The target was the arsenical resistance operon trans-acting repressor ArsD from a Bacteroidota bacterium, or possibly one domain of it.

Target sequence: MKLELFEPSLCCDSGVCGPEPDKVLIDLQNTIQLLKKAGVETKRYAINQAPLVFVQNVVVRDFIKANGPGKLPLAVLDNKIIKTGDYPTVDELKALIPELNE

Starting nanobody, numbered sequentially along the chain: QVQLQESGGGLVQAGGSLRLSCAASGSVDSDLAYDWDRQAPGKQRELVATILSLGGTYYADSVKGRFTISRDNAKNTVYLQMNSLKPEDTAVYYCNAWNLLSSADSRTYWGQGTQVTVSS

The two are predicted to dock like this:
């Protein structure tokens, strides 16, 4: 089981850009730690650093072509988009990944 | 607004070559990425090749090594060089342009398509 995060352009290697980057970074790191403990592989891709990955994934490419890059980030679980425009919450992931409830 | 016009399609024998062109006009942004897609009768449209604004390219496995995408930004034109053509390459080829890197424009622009027919 793999969660892939397709993210907008990042300001730095460590994180998310925007008005409250520290809060978003902390929430994301906590989420990634929970996924790692449950054995869920997690990958992050920033569009300005790995643009070809966004093209190679047909689900992501088709989404961007229909909606534009302004609707990032995308959360993709096993090739299915589960959230657009924001990161998934821990509660949302627990509903989709039974291993997180153990 | 961006208009795309494909050209260069036609009938060719297997093993032959064609070069498709996609001329972009209107308010062409240098940040646009360009795809060539194709659709055979009764099949879903599939990505053939992509060229990004900074020059990165992607090819579908079915065409890698045979097809080359390139761009001439001075002419606002994208090319698809198709070599070693097979009957399986028969399709309508569509040029499309879209913005991968800018959040200001969410529109994808499509051409009308050009028919490529590869006979055995």
């Amino acid at each position: 089981m793999k969660l892939e995060l397709f993210e907008p352009s990042l300001c730095c290697d460590s994180g998310v850009c925007g008005p409250e980057p520290d809060k978003v970074l902390i929430d994301l790191q906590n989420t990634i730690q929970l996924l790692k403990k449950a054995g869920v592989e997690t990958k992050r891709y920033a569009i300005n650093q790995a643009p070809l990955v966004f093209v190679q994934n047909v689900v992501v490419r088709d989404f961007i072509k229909a909606n534009g890059p302004g609707k990032l980030p995308l959360a993709v679980l096993d090739n299915k988009i589960i959230k657009t425009g924001d990161y998934p919450t821990v509660d949302e992931l627990k509903a989709l990944i039974p291993e997180l409830n153990e | 607004q961006v208009q795309l016009q494909e050209s260069g399609g036609g009938l060719v024998q297997a093993g032959g070559s064609l070069r498709l062109s996609c001329a972009a006009s209107g308010s062409v942004d240098s940040d646009l990425a360009y795809d060539w897609d194709r659709q055979a009768p009764g099949k879903q449209r599939e990505l053939v090749a992509t060229i990004l604004s900074l020059g990165g390219t992607y090819y579908a496995d079915s065409v890698k090594g045979r097809f080359t995408i390139s761009r001439d930004n001075a002419k606002n034109t994208v090319y698809l060089q198709m070599n070693s053509l097979k009957p399986e390459d028969t399709a309508v080829y569509y040029c499309n342009a879209w913005n991968l890197l800018s959040s200001a424009d969410s529109r994808t622009y499509w051409g009308q398509g050009t028919q490529v027919t590869v006979s055995s």

All structures and binding outcomes here came from computational predictions, and none were measured.

The first step was L100G, in the nanobody's CDR3, where the leucine rested against target I47, P51 and I64. Predicted affinity fell, and the starting design remained the incumbent. The model could not place the variant reliably. Glycine probably left that hydrophobic patch uncovered and loosened the loop.

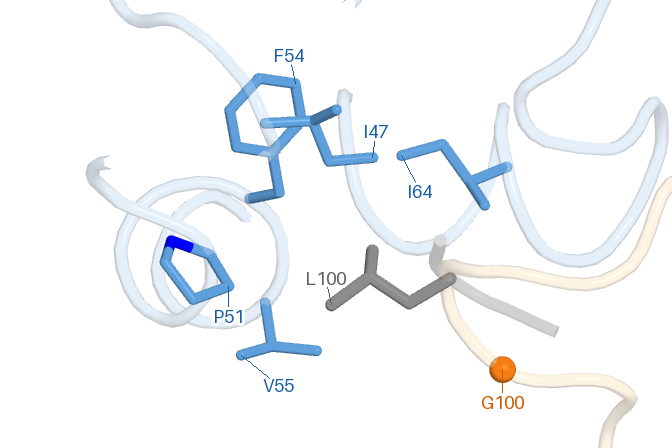
L100G near target I47, P51 and I64, with the old side chain gray, the new one orange and target residues blue. These views use one predicted model apiece and draw its polar contacts as dashes; some don't hold up in repeat predictions, and the text doesn't count them.

S106N+T108Y altered CDR3 further along. S106 had grazed target K65, N67 and G68, while T108 hydrogen-bonded to the backbone of K65. The pair underperformed in silico and was dropped. No dependable binding geometry emerged. Tyrosine may have been too bulky to preserve the threonine's bond, although the asparagine could also have been responsible.

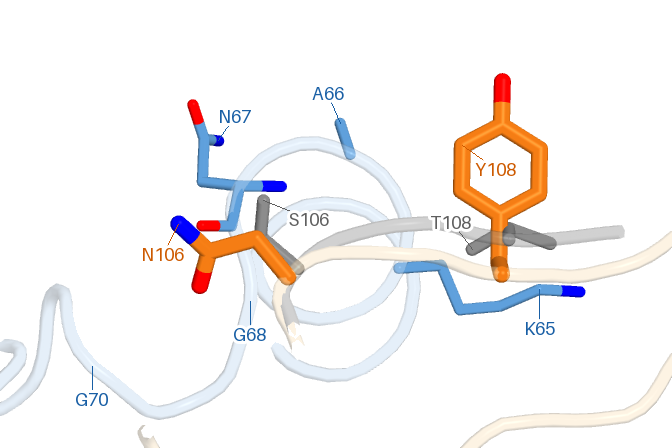
S106N+T108Y beside target K65, N67 and G68.

Next came S53P, at a CDR2 serine with no consistent contact with ArsD. It was predicted to be harmless but offered no clear gain, so the incumbent stayed. Proline also made no lasting contact, and the loop apparently tolerated its rigid ring.

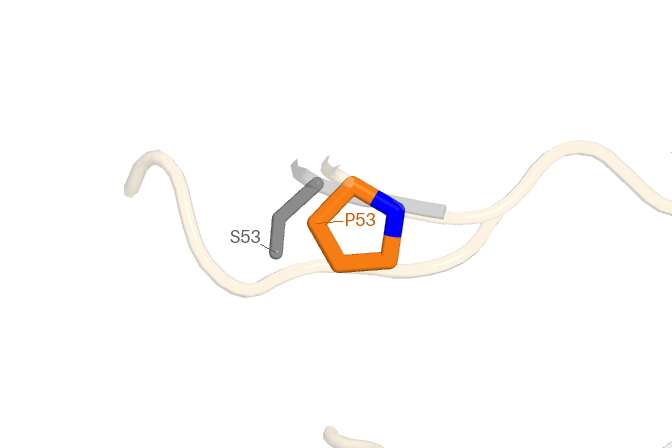
S53P, with no target residue close enough to be drawn.

L100P+L101G replaced adjacent CDR3 leucines, the first lying against target I47, P51 and I64, the second against I47. The variant was less likely to bind, by the model, and was set aside. Its placement was uncertain, plausibly because it had lost hydrophobic bulk and because proline and glycine can both reshape a loop.

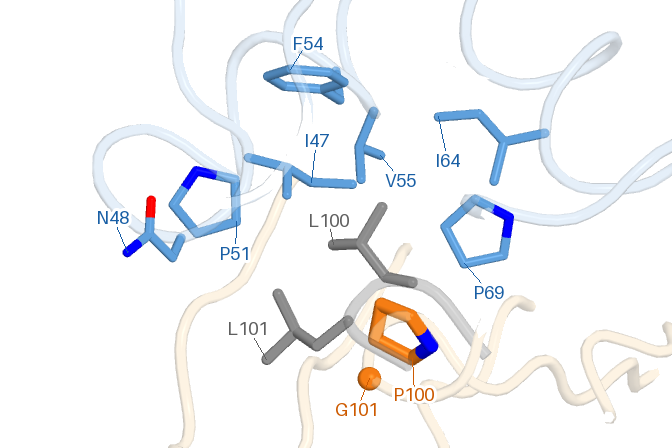
L100P+L101G laid onto the earlier design's pose, near target I47, P51 and I64.

In G56W+N96Y, the CDR2 glycine had only brushed target L52, and the CDR3 asparagine had hydrogen-bonded to target K65. The combination was predicted to be harmful and was not kept. The model found no convincing complex. Either large ring might have crowded a site previously occupied by a small residue.

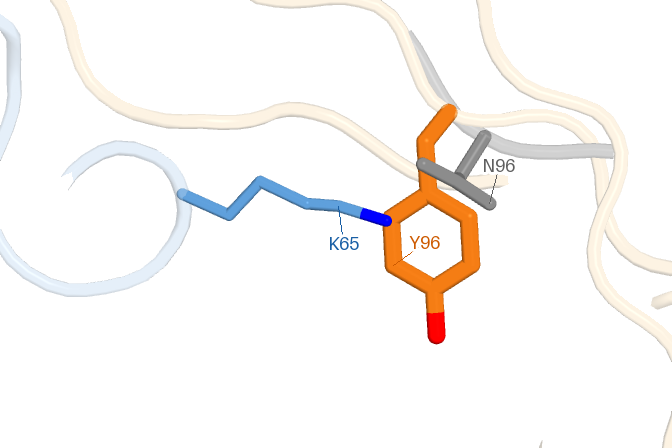
N96Y beside target K65.

The following step, L52P, concerned the nanobody's own L52, in CDR2, which sat against P51 and L52 of the target. Predicted affinity dropped, leaving the incumbent in place. With no trustworthy pose to inspect, a reasonable inference was that proline shortened the hydrophobic reach toward this helix or distorted CDR2.

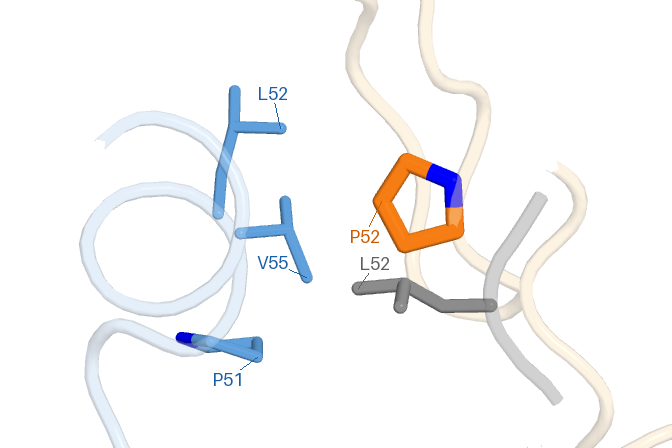
Nanobody L52P facing target P51, L52 and V55.

G56E returned to the CDR2 glycine at the edge of target L52. This variant outperformed the starting design in silico and became the incumbent. E56 now lay against that leucine. Although glutamate is charged, its methylene groups can cover a hydrophobic neighbor while the carboxylate stays in water, which may have explained the gain.

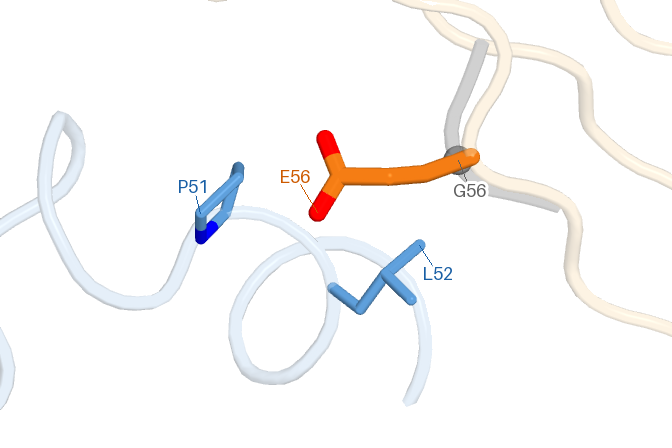
G56E next to target P51 and L52.

L32W changed a CDR1 leucine that had no regular partner on the target. Predicted affinity was essentially unchanged, and the change was not adopted. The tryptophan found no partner either, so its extra surface presumably added nothing to the interface.

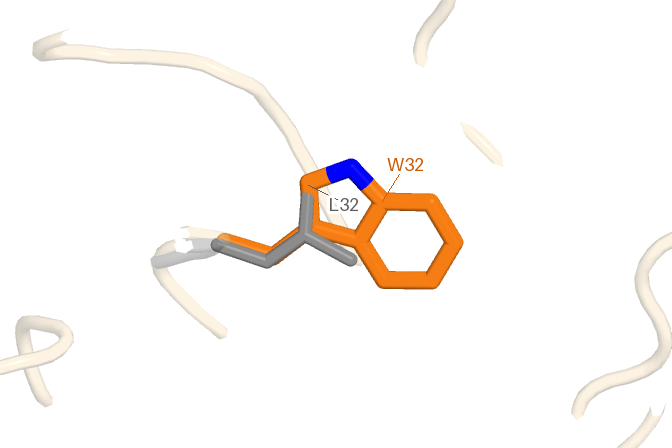
L32W, with no target residue within drawing range.

L100S+L101S revisited the CDR3 leucines that together covered target I47, P51 and I64. The design was far less likely to bind, by the model, and was discarded. It could not be positioned with confidence. Small polar serines were probably poor substitutes on a nonpolar patch, consistent with the earlier glycine and proline variants.

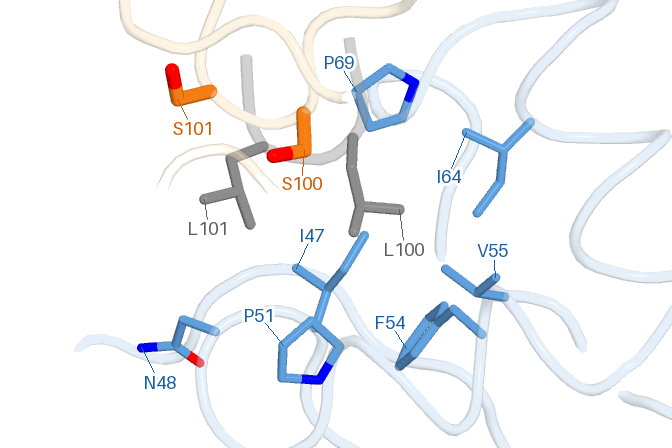
L100S+L101S overlaid on the earlier design's pose, beside target I47, P51 and I64.

E56W+L100I exchanged the glutamate resting on target L52 and the leucine contacting target I47, P51 and I64. Predicted affinity fell sharply, so the incumbent held. No reliable pose was obtained. Isoleucine is hydrophobic but branches closer to the backbone, so shape may have mattered. However, W56 had also appeared in an earlier losing pair, and neither change was tested alone.

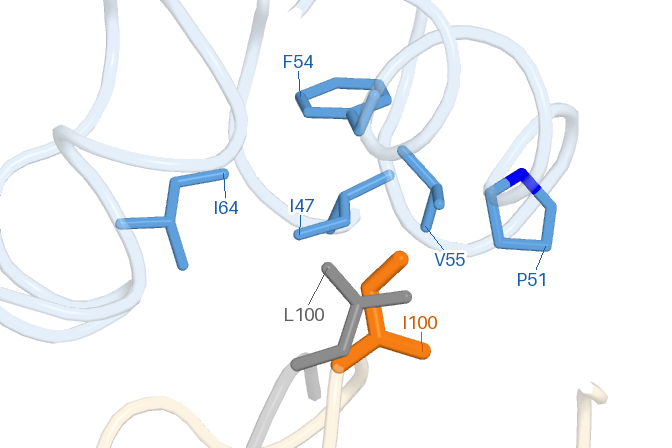
L100I near target I47, P51 and I64.

N96T+S102Q involved two CDR3 residues: N96, hydrogen-bonded to target K65, and S102, in glancing contact with target P69. It underperformed in silico and went no further. T96 kept the hydrogen bond, and Q102 skimmed P69 and G70, so the contacts did not explain the decline.

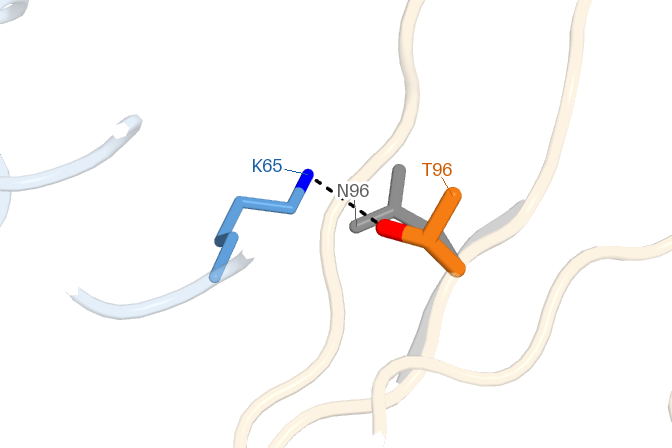
N96T beside target K65.

W98Q+T108Q, also in CDR3, replaced a tryptophan spread across target V55, R61, I64 and K65, and the threonine bonded to the K65 backbone. This was predicted to be very harmful and was rejected. Both glutamines leaned on K65, and Q98 hydrogen-bonded to the I64 backbone, but the bond from position 108 disappeared. Nanobody D35 and D37 gained salt bridges to R61, while L100 lost target I47 and P51, and L101 lost I47. The new polar contacts apparently could not compensate for the lost hydrophobic ones.

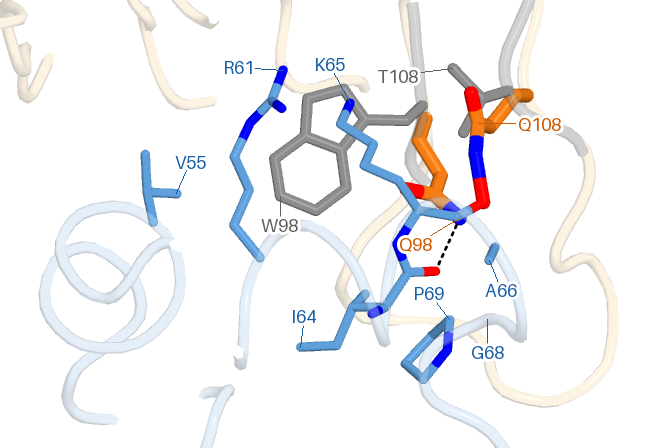
W98Q+T108Q among target V55, R61, I64 and K65.

D35Y altered the CDR1 aspartate that formed a salt bridge with target K65. The variant underperformed by a wide margin in silico, and D35 was retained. The model no longer settled on a binding arrangement. This single change suggested that the lysine needed a compact acidic partner, though lost charge and added bulk could not be separated.

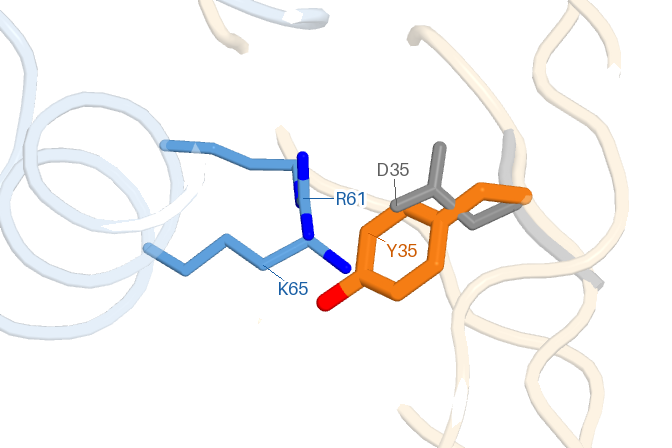
D35Y laid onto the earlier design's pose, near target R61 and K65.

In D105E+S106A, CDR3 residue D105 had no persistent contact, and S106 lightly touched target K65, N67 and G68. Predicted affinity rose, and both changes joined G56E in the incumbent. E105 just reached target G68 and P69, A106 settled against N67, and the unchanged nanobody N99 met P69. Together, the changes seemed to seat CDR3 more closely against this target loop.

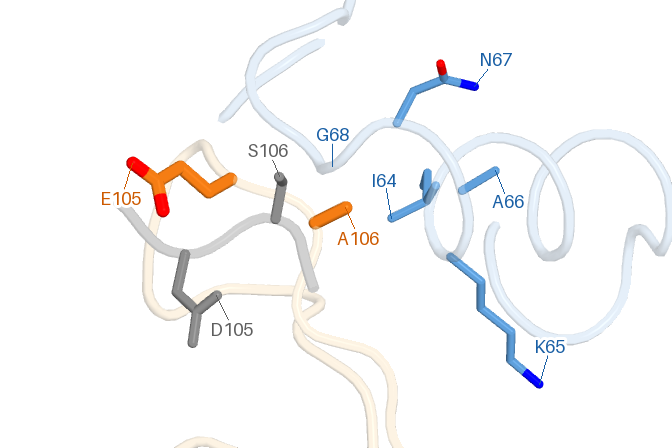
D105E+S106A near target K65, N67 and G68.

L54R+A104G paired a CDR2 leucine that made no stable contact with a CDR3 alanine whose backbone hydrogen-bonded to that of target G70. The result was more likely to bind, by the model, and took over as incumbent. R54 hydrogen-bonded to the backbone of target N48, G104 preserved the G70 bond, and nanobody L101 gained contact with target P51. Arginine's long reach was a plausible benefit, but glycine's flexibility could also have contributed.

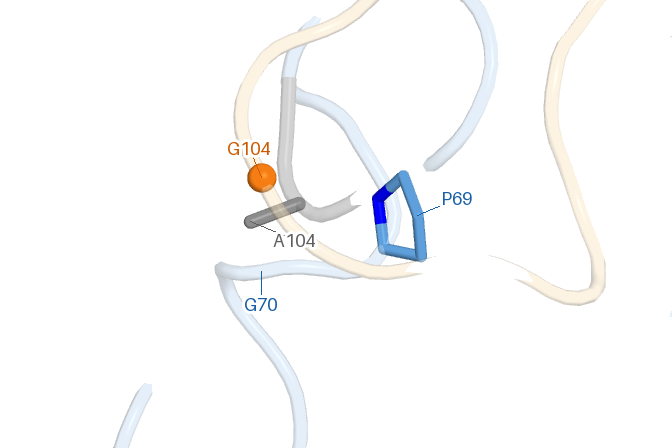
A104G beside target P69 and G70.

R54Q+G104V then changed the same positions, which held the bonds to the target's N48 and G70 backbones. The step was predicted to be harmful, so R54 and G104 stayed. Q54 had no steady contact, while V104 kept the backbone bond and pressed against G70. Elsewhere, nanobody Y58 lost target V55, N99 lost P69, and L101 lost P51. Glutamine may have been too short, or valine may have displaced the loop.

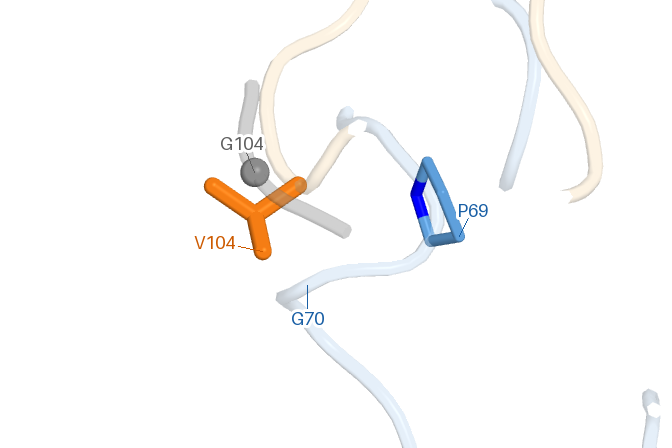
G104V next to target P69 and G70.

D35E+W98M changed the aspartate paired with target K65 and the tryptophan covering target V55, R61, I64 and K65. Predicted affinity declined, and the incumbent stood. E35 formed salt bridges with both R61 and K65, but M98 missed V55. Nanobody L100 picked up V55, while Y58 lost it and L101 lost target P51. Methionine perhaps could not replace the broad ring, or the longer acid shifted the fit.

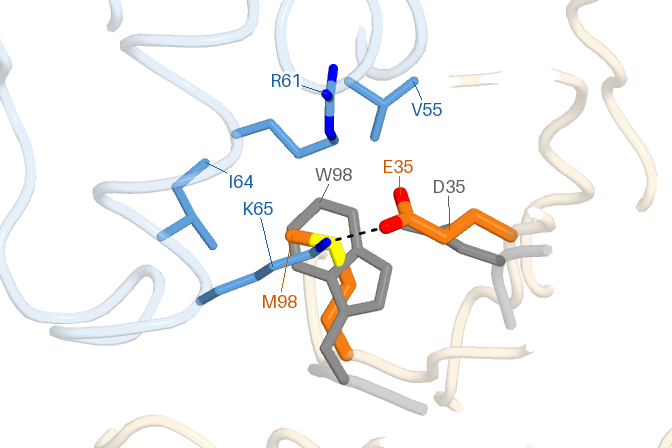
D35E+W98M among target V55, R61, I64 and K65.

W98Y+T108V replaced that same tryptophan and the threonine that lay against target K65 and hydrogen-bonded to its backbone. The pair underperformed in silico and was not carried forward. Y98 contacted only K65, which V108, lacking a hydroxyl, merely grazed. Nanobody D35 gained a salt bridge to target R61, and Y58 lost V55. The smaller ring and the missing hydrogen bond were both plausible causes.

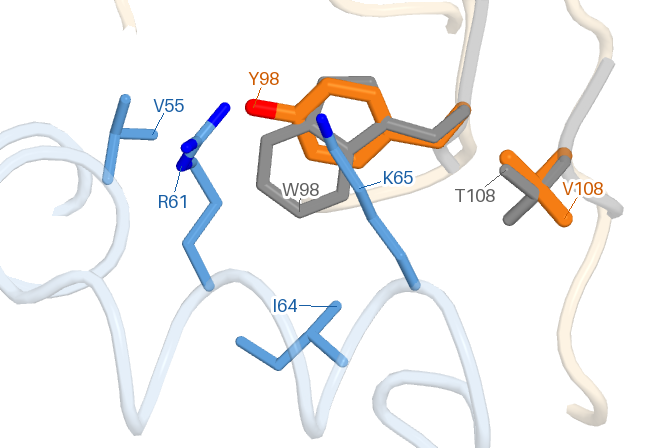
W98Y+T108V near target V55, R61, I64 and K65.

The best design overall carried L54R+G56E+A104G+D105E+S106A. It greatly outperformed the starting nanobody in silico, and its interface was modelled with confidence.

Final sequence: QVQLQESGGGLVQAGGSLRLSCAASGSVDSDLAYDWDRQAPGKQRELVATILSRGETYYADSVKGRFTISRDNAKNTVYLQMNSLKPEDTAVYYCNAWNLLSSGEARTYWGQGTQVTVSS

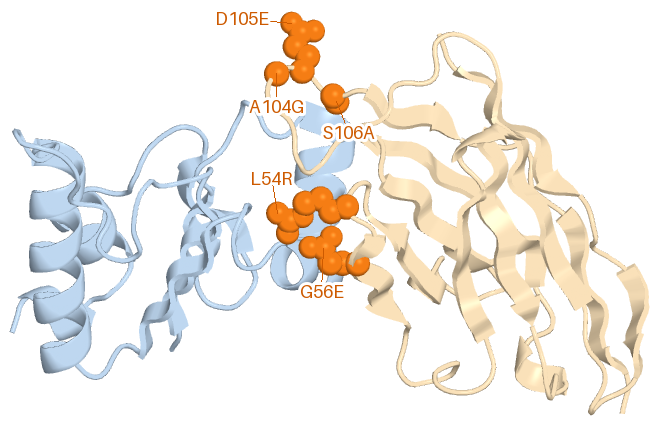
The final complex, with the target pale blue, the nanobody pale orange and the side chains that differ from the start as orange spheres.

Overall, the predictions favored hydrophobic coverage of target I47, P51, L52, V55 and I64, supplied by nanobody leucines at 52, 100 and 101 and the broad ring of W98, supported by T50 and Y58. Target K65 was best served by acidic D35 and the hydrogen-bonding N96 and T108, while framework L47 rested on target R61. Gains came around this core, with E56 against target L52, long R54 reaching the N48 backbone, and small G104 and A106, accompanied by E105, along target N67 to G70. Of these, only G56E was tested alone.

The predictions argued against shrinking the core leucines or making them polar, and against tyrosine at nanobody position 35. With less certainty, since the changes came in pairs, they disfavored replacing W98 or T108 and placing large rings at 56 or 96. Extra salt bridges to target R61 never made up for lost hydrophobic contacts.